# Substitutions in a minibinder against a GFA family protein

The target was a GFA family protein from Alphaproteobacteria.

Target sequence: MSELQLDGGCLCGAVRFECRSKVLNAYKCHCRECQQSSGGGFMGVMWVHDRGFRFVKGEPKFHMSVPSAGRELHRGFCADCGATVIVRNTAAKGLLFIVPSALDDPSVFAPRMEIWTGRAYGWDLIDATTPTFEGQPSDQEMLSFATF

Starting minibinder sequence: RNISGMNREEFEEYLEEFKEELMNKLLKEQEEKGAADTVFYIADKMDEKMEEEKEKWLESLKNQ

This is the structural model for those sequences.
């Protein structure tokens, strides 16, 4: 598995990061929180190793939420321009999520599935060639799409 | 199972079986502990163990 250079930042440039990691998983999430926090029909998610990631300019502000499973999600966004750059899950210290809109080269984002499609807006087309799940996939299903 | 001497295709087949067994083992262990929000912990652990197996196989090729 090859590592990629996954550098990026916020819209205004106040927050920048560098990341060298393999991409363990990638998907589009259409849940309501992802819709609201992204401002679009979904949020893209890429799993990377936390140890390969660092902020090199500024730091995001974090918004904490407790989803239905009782897990804390910390969404990192630029306090100046509002752009979301990463998400952390406090129960999973070794990984973090990069949102592909924050990448300098977002074309590396290759979603393997679309989740929470039952909440997708009618105007937000779902790629019928990509595996889809109406809600949250099981842990086994999520892991089966990951590459190690 | 002895990975020394496997060619690439044999090792790739072995590795797919190893991945499935490891995933099921880790899922069962986390369920028995009553752990929540385990998918990312499991993914990180799987990555570590899969890399170890790949390294063992590559080392075995140097001795041939």
């Amino acid at each position: 598995m090859s590592e990629l250079q996954l550098d990026g930042g916020c819209l205004c440039g106040a927050v920048r990061f560098e990341c060298r990691s393999k991409v363990l998983n990638a998907y589009k999430c259409h849940c309501r929180e992802c819709q609201q926090s992204s401002g679009g029909g979904f949020m893209g998610v890429m799993w990377v190793h936390d140890r390969g990631f660092r902020f090199v300019k500024g730091e995001p502000k974090f918004h904490m939420s407790v989803p239905s499973a009782g897990r804390e999600l910390h969404r990192g966004f630029c306090a100046d321009c509002g752009a979301t750059v990463i998400v952390r899950n406090t129960a999973a210290k070794g990984l973090l999520f990069i949102v592909p809109s924050a990448l300098d080269d977002p074309s590396v984002f290759a979603p393997r599935m679309e989740i929470w499609t039952g909440r997708a807006y009618g105007w937000d087309l779902i790629d019928a060639t990509t595996p889809t799940f109406e809600g949250q996939p099981s842990d086994q299903e999520m892991l089966s799409f990951a590459t190690f | 199972r002895n990975i020394s001497g496997m060619n690439r295709e044999e090792f790739e087949e072995y590795l797919e079986e190893f991945k499935e067994e490891l995933m099921n083992k880790l899922l069962k262990e986390q369920e028995e502990k009553g752990a929540a929000d385990t998918v990312f912990y499991i993914a990180d652990k799987m990555d570590e163990k899969m890399e170890e197996e790949k390294e063992k196989w590559l080392e075995s090729l140097k001795n041939q």

All structures and binding outcomes described here were predicted by computation, and none was measured experimentally.

## Helix 2 and its surroundings

D44I, in binder helix 2, was predicted to bind more tightly than the starting design and became the running best. The aspartate had only grazed target G94 and L95, whereas isoleucine rested against L95. An uncharged side chain probably suited this leucine better than a carboxylate, which is costly to withdraw from water.

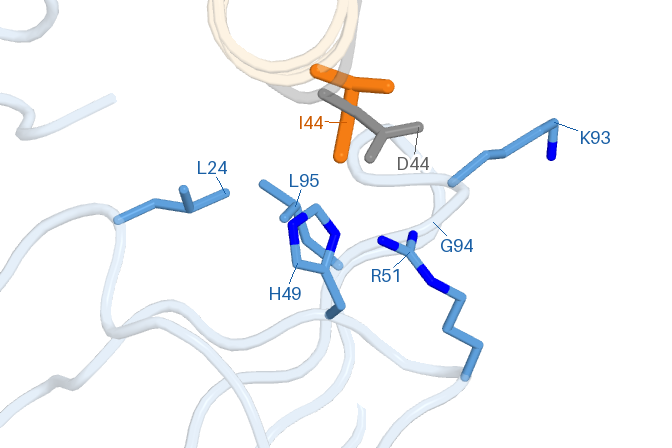
D44I near target G94 and L95, with the old side chain in gray, the new one in orange and target residues in blue. Here and below, any dashes link polar atoms that lie close in one sampled model; the text follows the consensus of the predictions, so the two can differ.

M23Y/M46F/D47M, spanning both helices, was predicted to bind far more weakly than the running best. Binder M23 had lain against target Q140, L143 and S144, and M46 against target F148, while D47 had formed a salt bridge with target K22 and a hydrogen bond with H49. The mutant could not be placed reliably, so crowding by the rings and loss of the charge remained conjectures.

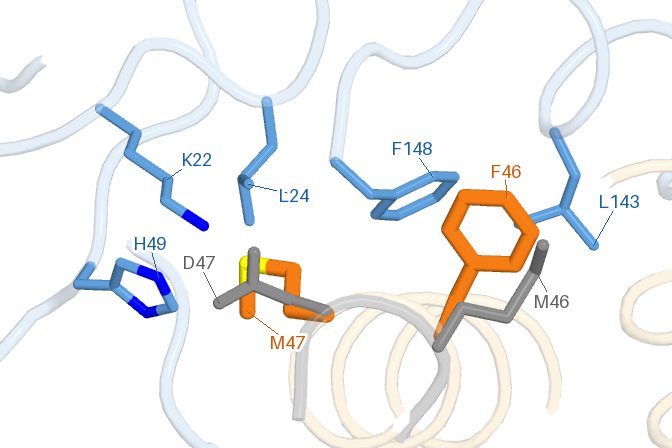
D47M and M46F, with the mutant laid onto the earlier design's pose, near target K22, H49 and F148.

Predicted binding was also much weaker for D37Y/V39N/D47Q, in the binder's loop and helix 2. The salt bridges from D37 to target R71 and from D47 to target K22 disappeared. N39 gained a hydrogen bond to target D139 and Q47 kept one to target H49, but neutral polar contacts apparently did not compensate.

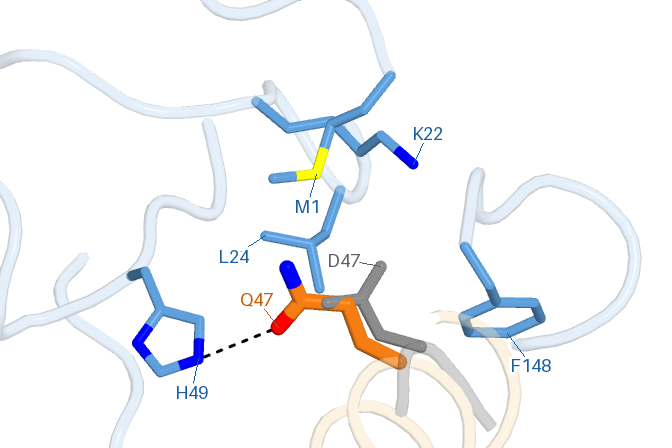
D47Q beside target K22, L24 and H49.

With F40L/I44M/D47I, all in helix 2, the binder was predicted to bind far more weakly. Leucine at 40 kept the ring's contacts with target W47 and F97 but not A91 and L95, and M44 met target A92 instead of L95. I47 could not bond to target K22 or H49. Either the altered packing or the polar losses could have been responsible.

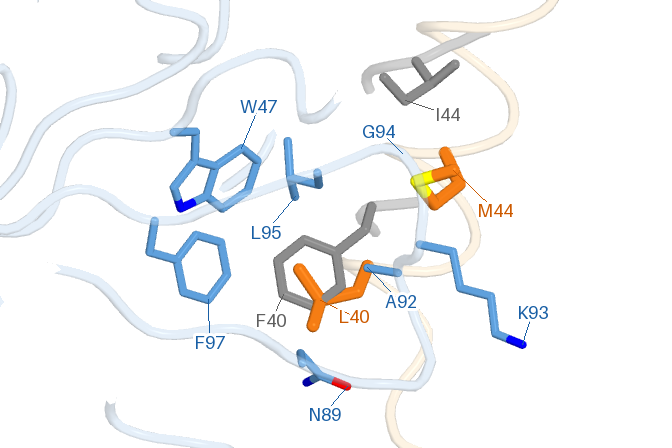
F40L and I44M among target W47, A92, L95 and F97.

## Helix 1 opposite target D139

Q30R, in helix 1, was predicted to bind more tightly and was carried forward with D44I. Glutamine had made no lasting contact, but the longer, positively charged arginine formed a salt bridge with target D139. This plausibly drove the gain, although the binder's loop also changed: T38 gained a hydrogen bond to the backbone of target A91, and D37 lost its salt bridge with target R71.

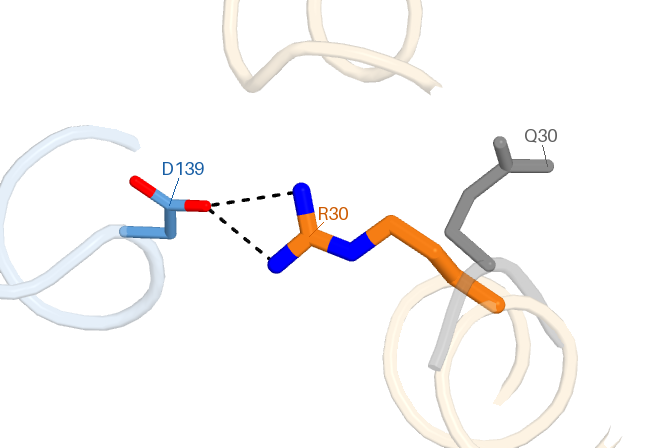
Q30R opposite target D139.

## Helix 2 against target W47 and L95

The helix 2 mutant F40Y/I42L/A43T was predicted to bind more tightly, and all three substitutions joined the running best. Y40 preserved the ring's contacts with target W47, A91, A92, L95 and F97 and added a hydrogen bond to N89. L42 stayed against target L143, and T43 reached target L24 as well as W47 and F148. These modest changes seemed to extend an existing fit, but none was tested alone.

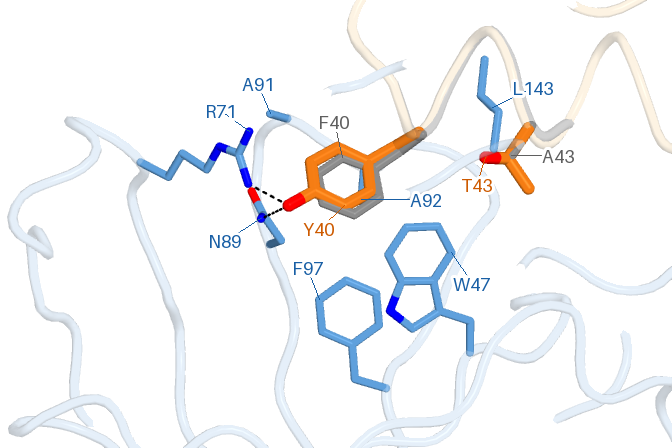
F40Y and A43T near target W47, N89 and F97.

I44Q left predicted binding about the same, and I44 was retained. Glutamine kept the contacts with target G94 and L95 and added a hydrogen bond to the K93 backbone. The earlier gain at this position therefore may have reflected better reach or removal of the negative charge more than a need for hydrocarbon.

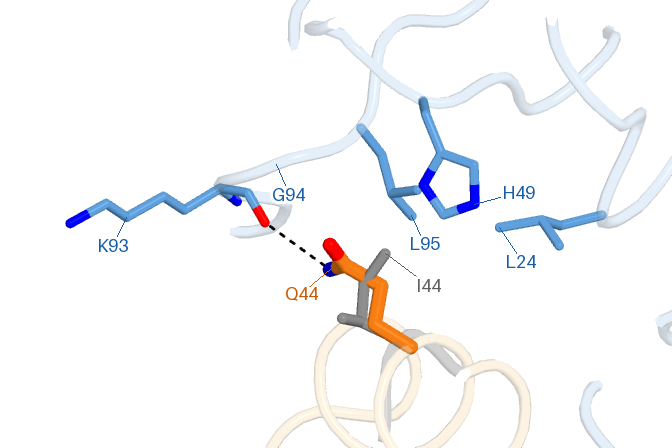
I44Q beside target K93, G94 and L95.

## Both helices along the target's C-terminal segment

K19T/M23E/K54H, across both helices, was predicted to bind much more weakly. Binder K19, in helix 1, had hydrogen-bonded to the backbone of target S144 and A146, and binder K54 to that of target F148; neither shorter replacement held a stable contact. E23 kept only target L143, setting a charge against a nonpolar side chain.

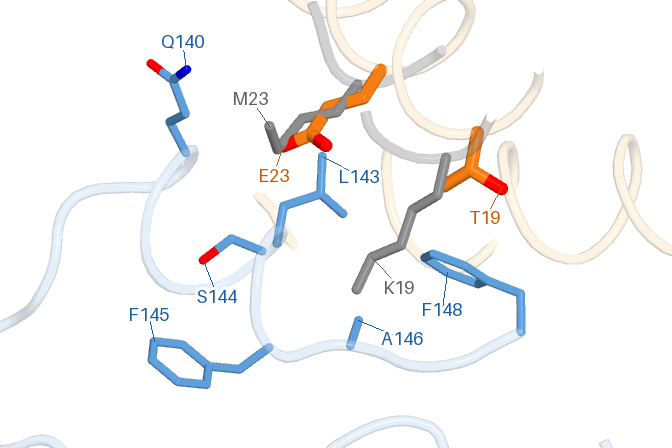
K19T and M23E near target L143, S144 and A146.

K19M alone gave far weaker predicted binding. Methionine still lay against target F148 but could not donate hydrogen bonds to the S144 and A146 backbone, which suggested that the lysine's amino group mattered. Binder M23 and K54 also lost contacts.

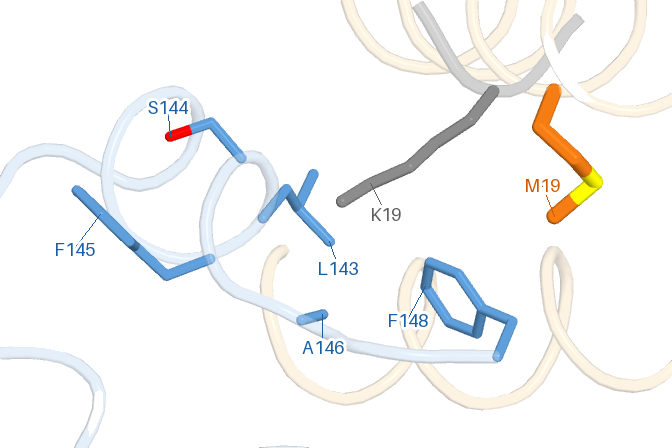
K19M beside target S144, A146 and F148.

L27Y/R30Q/E51K, again in both helices, was predicted to bind far more weakly. Y27 touched target Q140 and L143 as leucine had, but the salt bridges from R30 to target D139 and from E51 to target K22 were gone, as were the hydrogen bonds of binder K19. Reversing the favorable Q30R probably contributed.

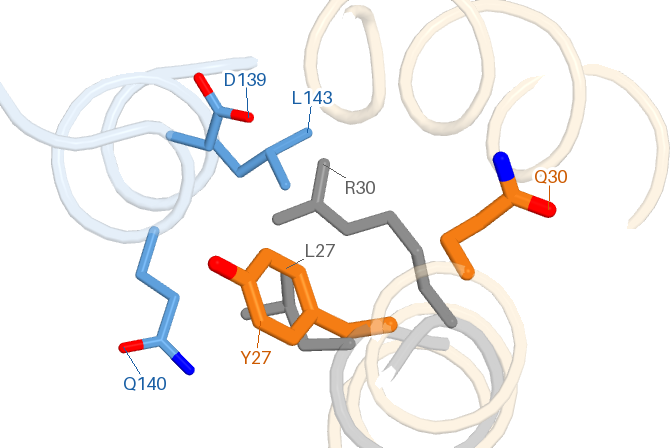
L27Y and R30Q facing target D139, Q140 and L143.

For K19W, predicted binding weakened sharply. Tryptophan maintained contact with target S144 and F148 but made none of the lysine's backbone hydrogen bonds. A large aromatic surface was apparently no substitute for them.

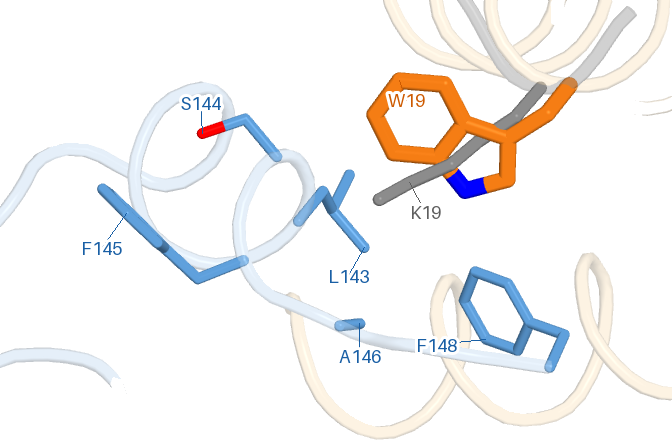
K19W near target S144, A146 and F148.

The mutant M23R/L42F/I44M was predicted to bind much more weakly. In helix 1, R23 kept target L143 but lost Q140 and S144, and binder K19 again lost its hydrogen bonds. In helix 2, F42 remained on target L143 and M44 added target H49. The losses pointed toward helix 1, although the substitutions were not separated.

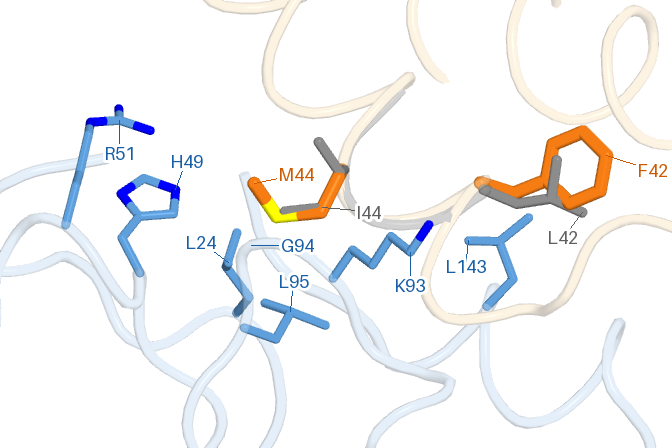
I44M and L42F with target H49, L95 and L143.

Much weaker binding was likewise predicted for L27G/M46A/D47E. Glycine, which also tends to destabilize helices, scarcely reached target Q140 and L143, and A46 kept target F148 but lost L143. Because E47 preserved the bonds to target K22 and H49, reduced nonpolar cover around target L143 was the likelier cause.

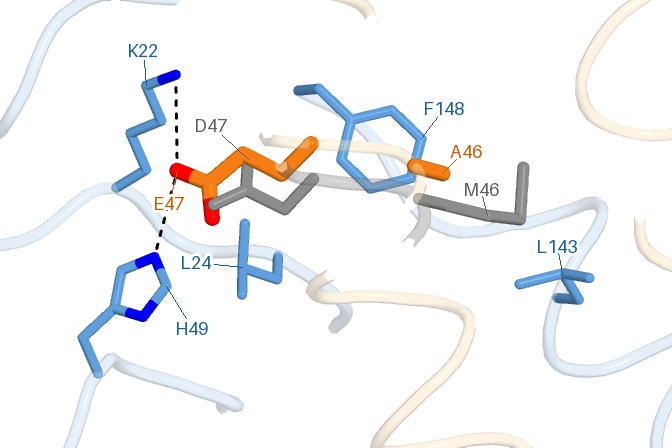
D47E and M46A near target K22, H49, L143 and F148.

K54F, in helix 2, was predicted to bind more weakly. It removed a positive charge close to target K22, but also a hydrogen bond to the backbone of target F148, and the ring merely brushed target M1. The bond seemed to be worth more than relief from the repulsion.

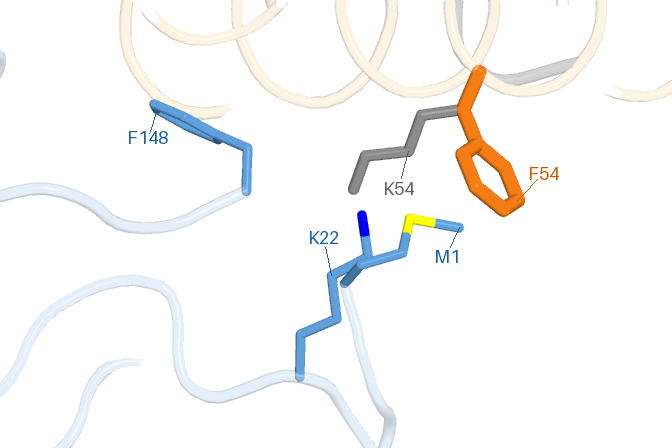
K54F beside target M1, K22 and F148.

V39A, at the start of helix 2, weakened predicted binding greatly. Valine had rested against target D139 and L143. Alanine touched target D139 and M142 and hydrogen-bonded to D139 through its backbone, but no longer reached L143, again suggesting that this leucine needed cover. Binder K19 and T38 also lost hydrogen bonds.

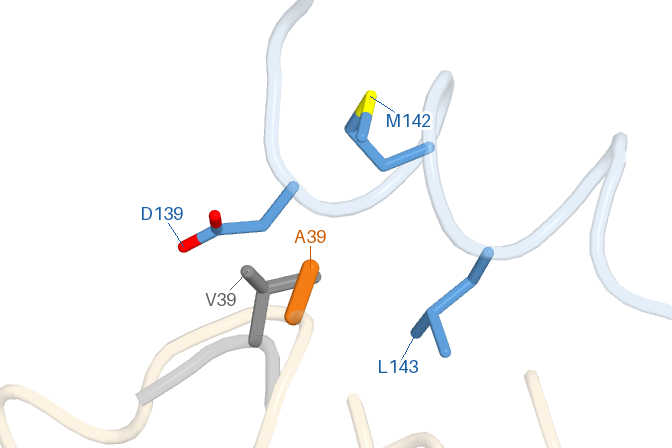
V39A facing target D139, M142 and L143.

K19Q/L27M/E51F was predicted to bind more weakly. Q19 retained only target F148, M27 made marginal contact with target L143, and F51 exchanged the salt bridge with target K22 for packing against target R51. The contacts did not explain why the penalty was smaller than for single substitutions of binder K19.

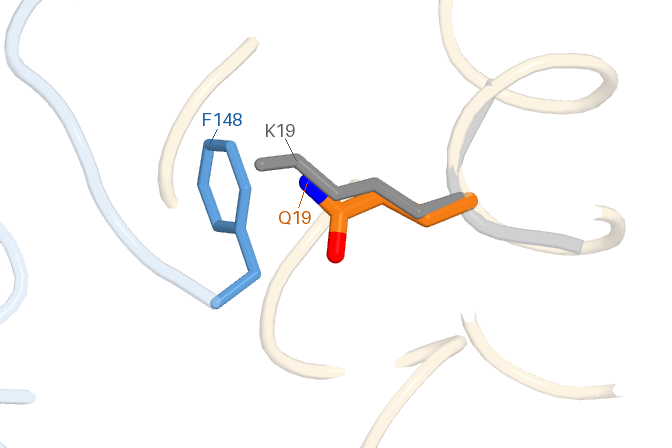
K19Q near target F148, with the old binder laid onto the new pose.

## Contacts with the target's loops

I44L, in helix 2, was predicted to bind about as tightly as the running best and was not adopted. Leucine met target G94 and L95 just as isoleucine had, consistent with a site that accepted several uncharged shapes.

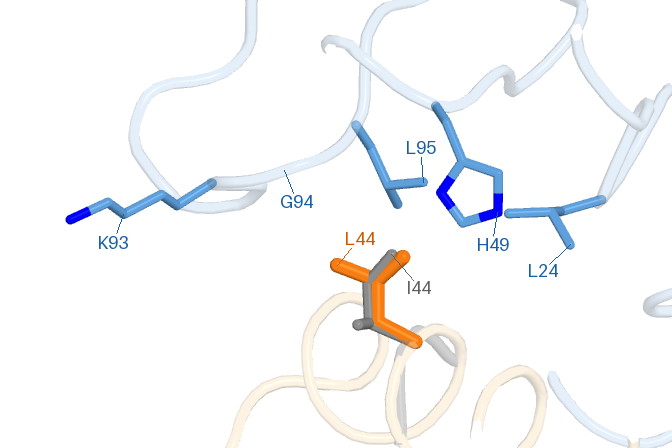
I44L next to target G94 and L95.

The binder loop mutant T38M was predicted to bind far more weakly. Methionine lay against target R71 and A91 but gave up the threonine's hydrogen bond to the A91 backbone. A small hydroxyl-bearing residue may have anchored the loop in a way that a flexible nonpolar one could not.

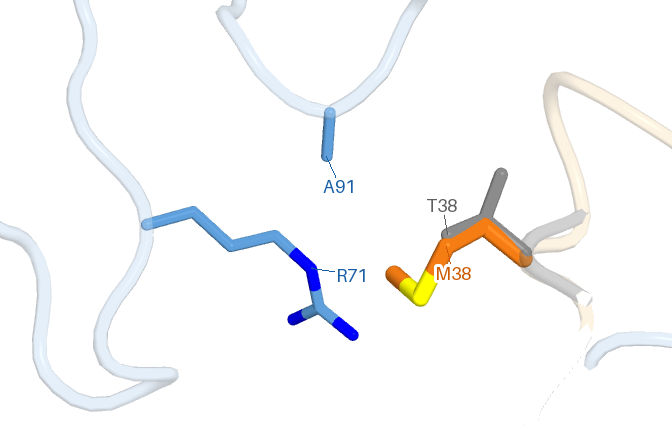
T38M beside target R71 and A91.

With K19I, in helix 1, predicted binding was far weaker. The short, branched side chain hardly reached target F148 and made no hydrogen bonds to S144 or A146, supporting the inference that this position needed both length and a suitable donor.

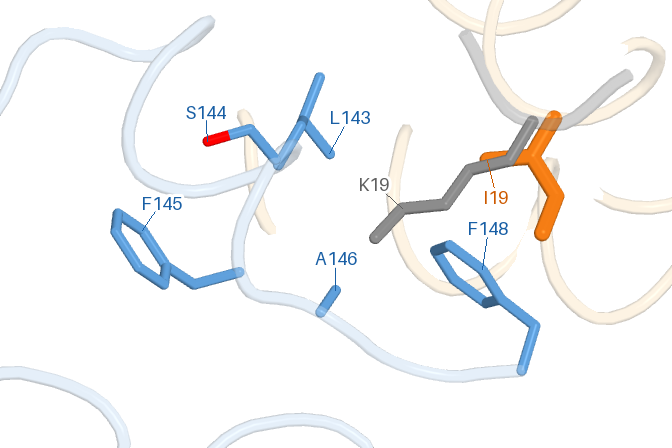
K19I near target S144, A146 and F148.

## The complete interface

The best design overall carried Q30R/F40Y/I42L/A43T/D44I. It was predicted to bind far more tightly than the starting design, and its interface was modelled with confidence.

Final sequence: RNISGMNREEFEEYLEEFKEELMNKLLKEREEKGAADTVYYLTIKMDEKMEEEKEKWLESLKNQ

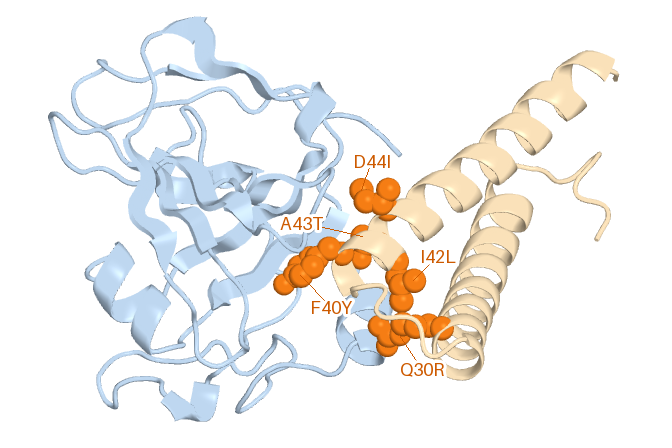
The whole final complex, with the target in pale blue, the binder in pale orange and side chains that differ from the start as orange spheres.

The predictions favored a largely nonpolar center, in which binder M23, L27, V39, L42 and M46 covered target L143, and binder T43, M46 and M50 met target F148. The preferred residue at binder position 40 was an aromatic one, tyrosine, lying against target W47 and F97 and hydrogen-bonding to N89, although it was assessed only alongside other substitutions. Position 44 accepted isoleucine, leucine or glutamine in preference to aspartate.

Around this center, the predictions favored complementary charges and hydrogen bonds to the target's backbone. Single substitutions supported arginine at binder position 30 opposite target D139, lysine at 19 and 54, and threonine at 38. Acidic residues at 47 and 51, facing target K22, were supported only by combined mutants. The changes to avoid were those that traded these polar anchors for hydrophobic bulk or shortened the side chains around target L143.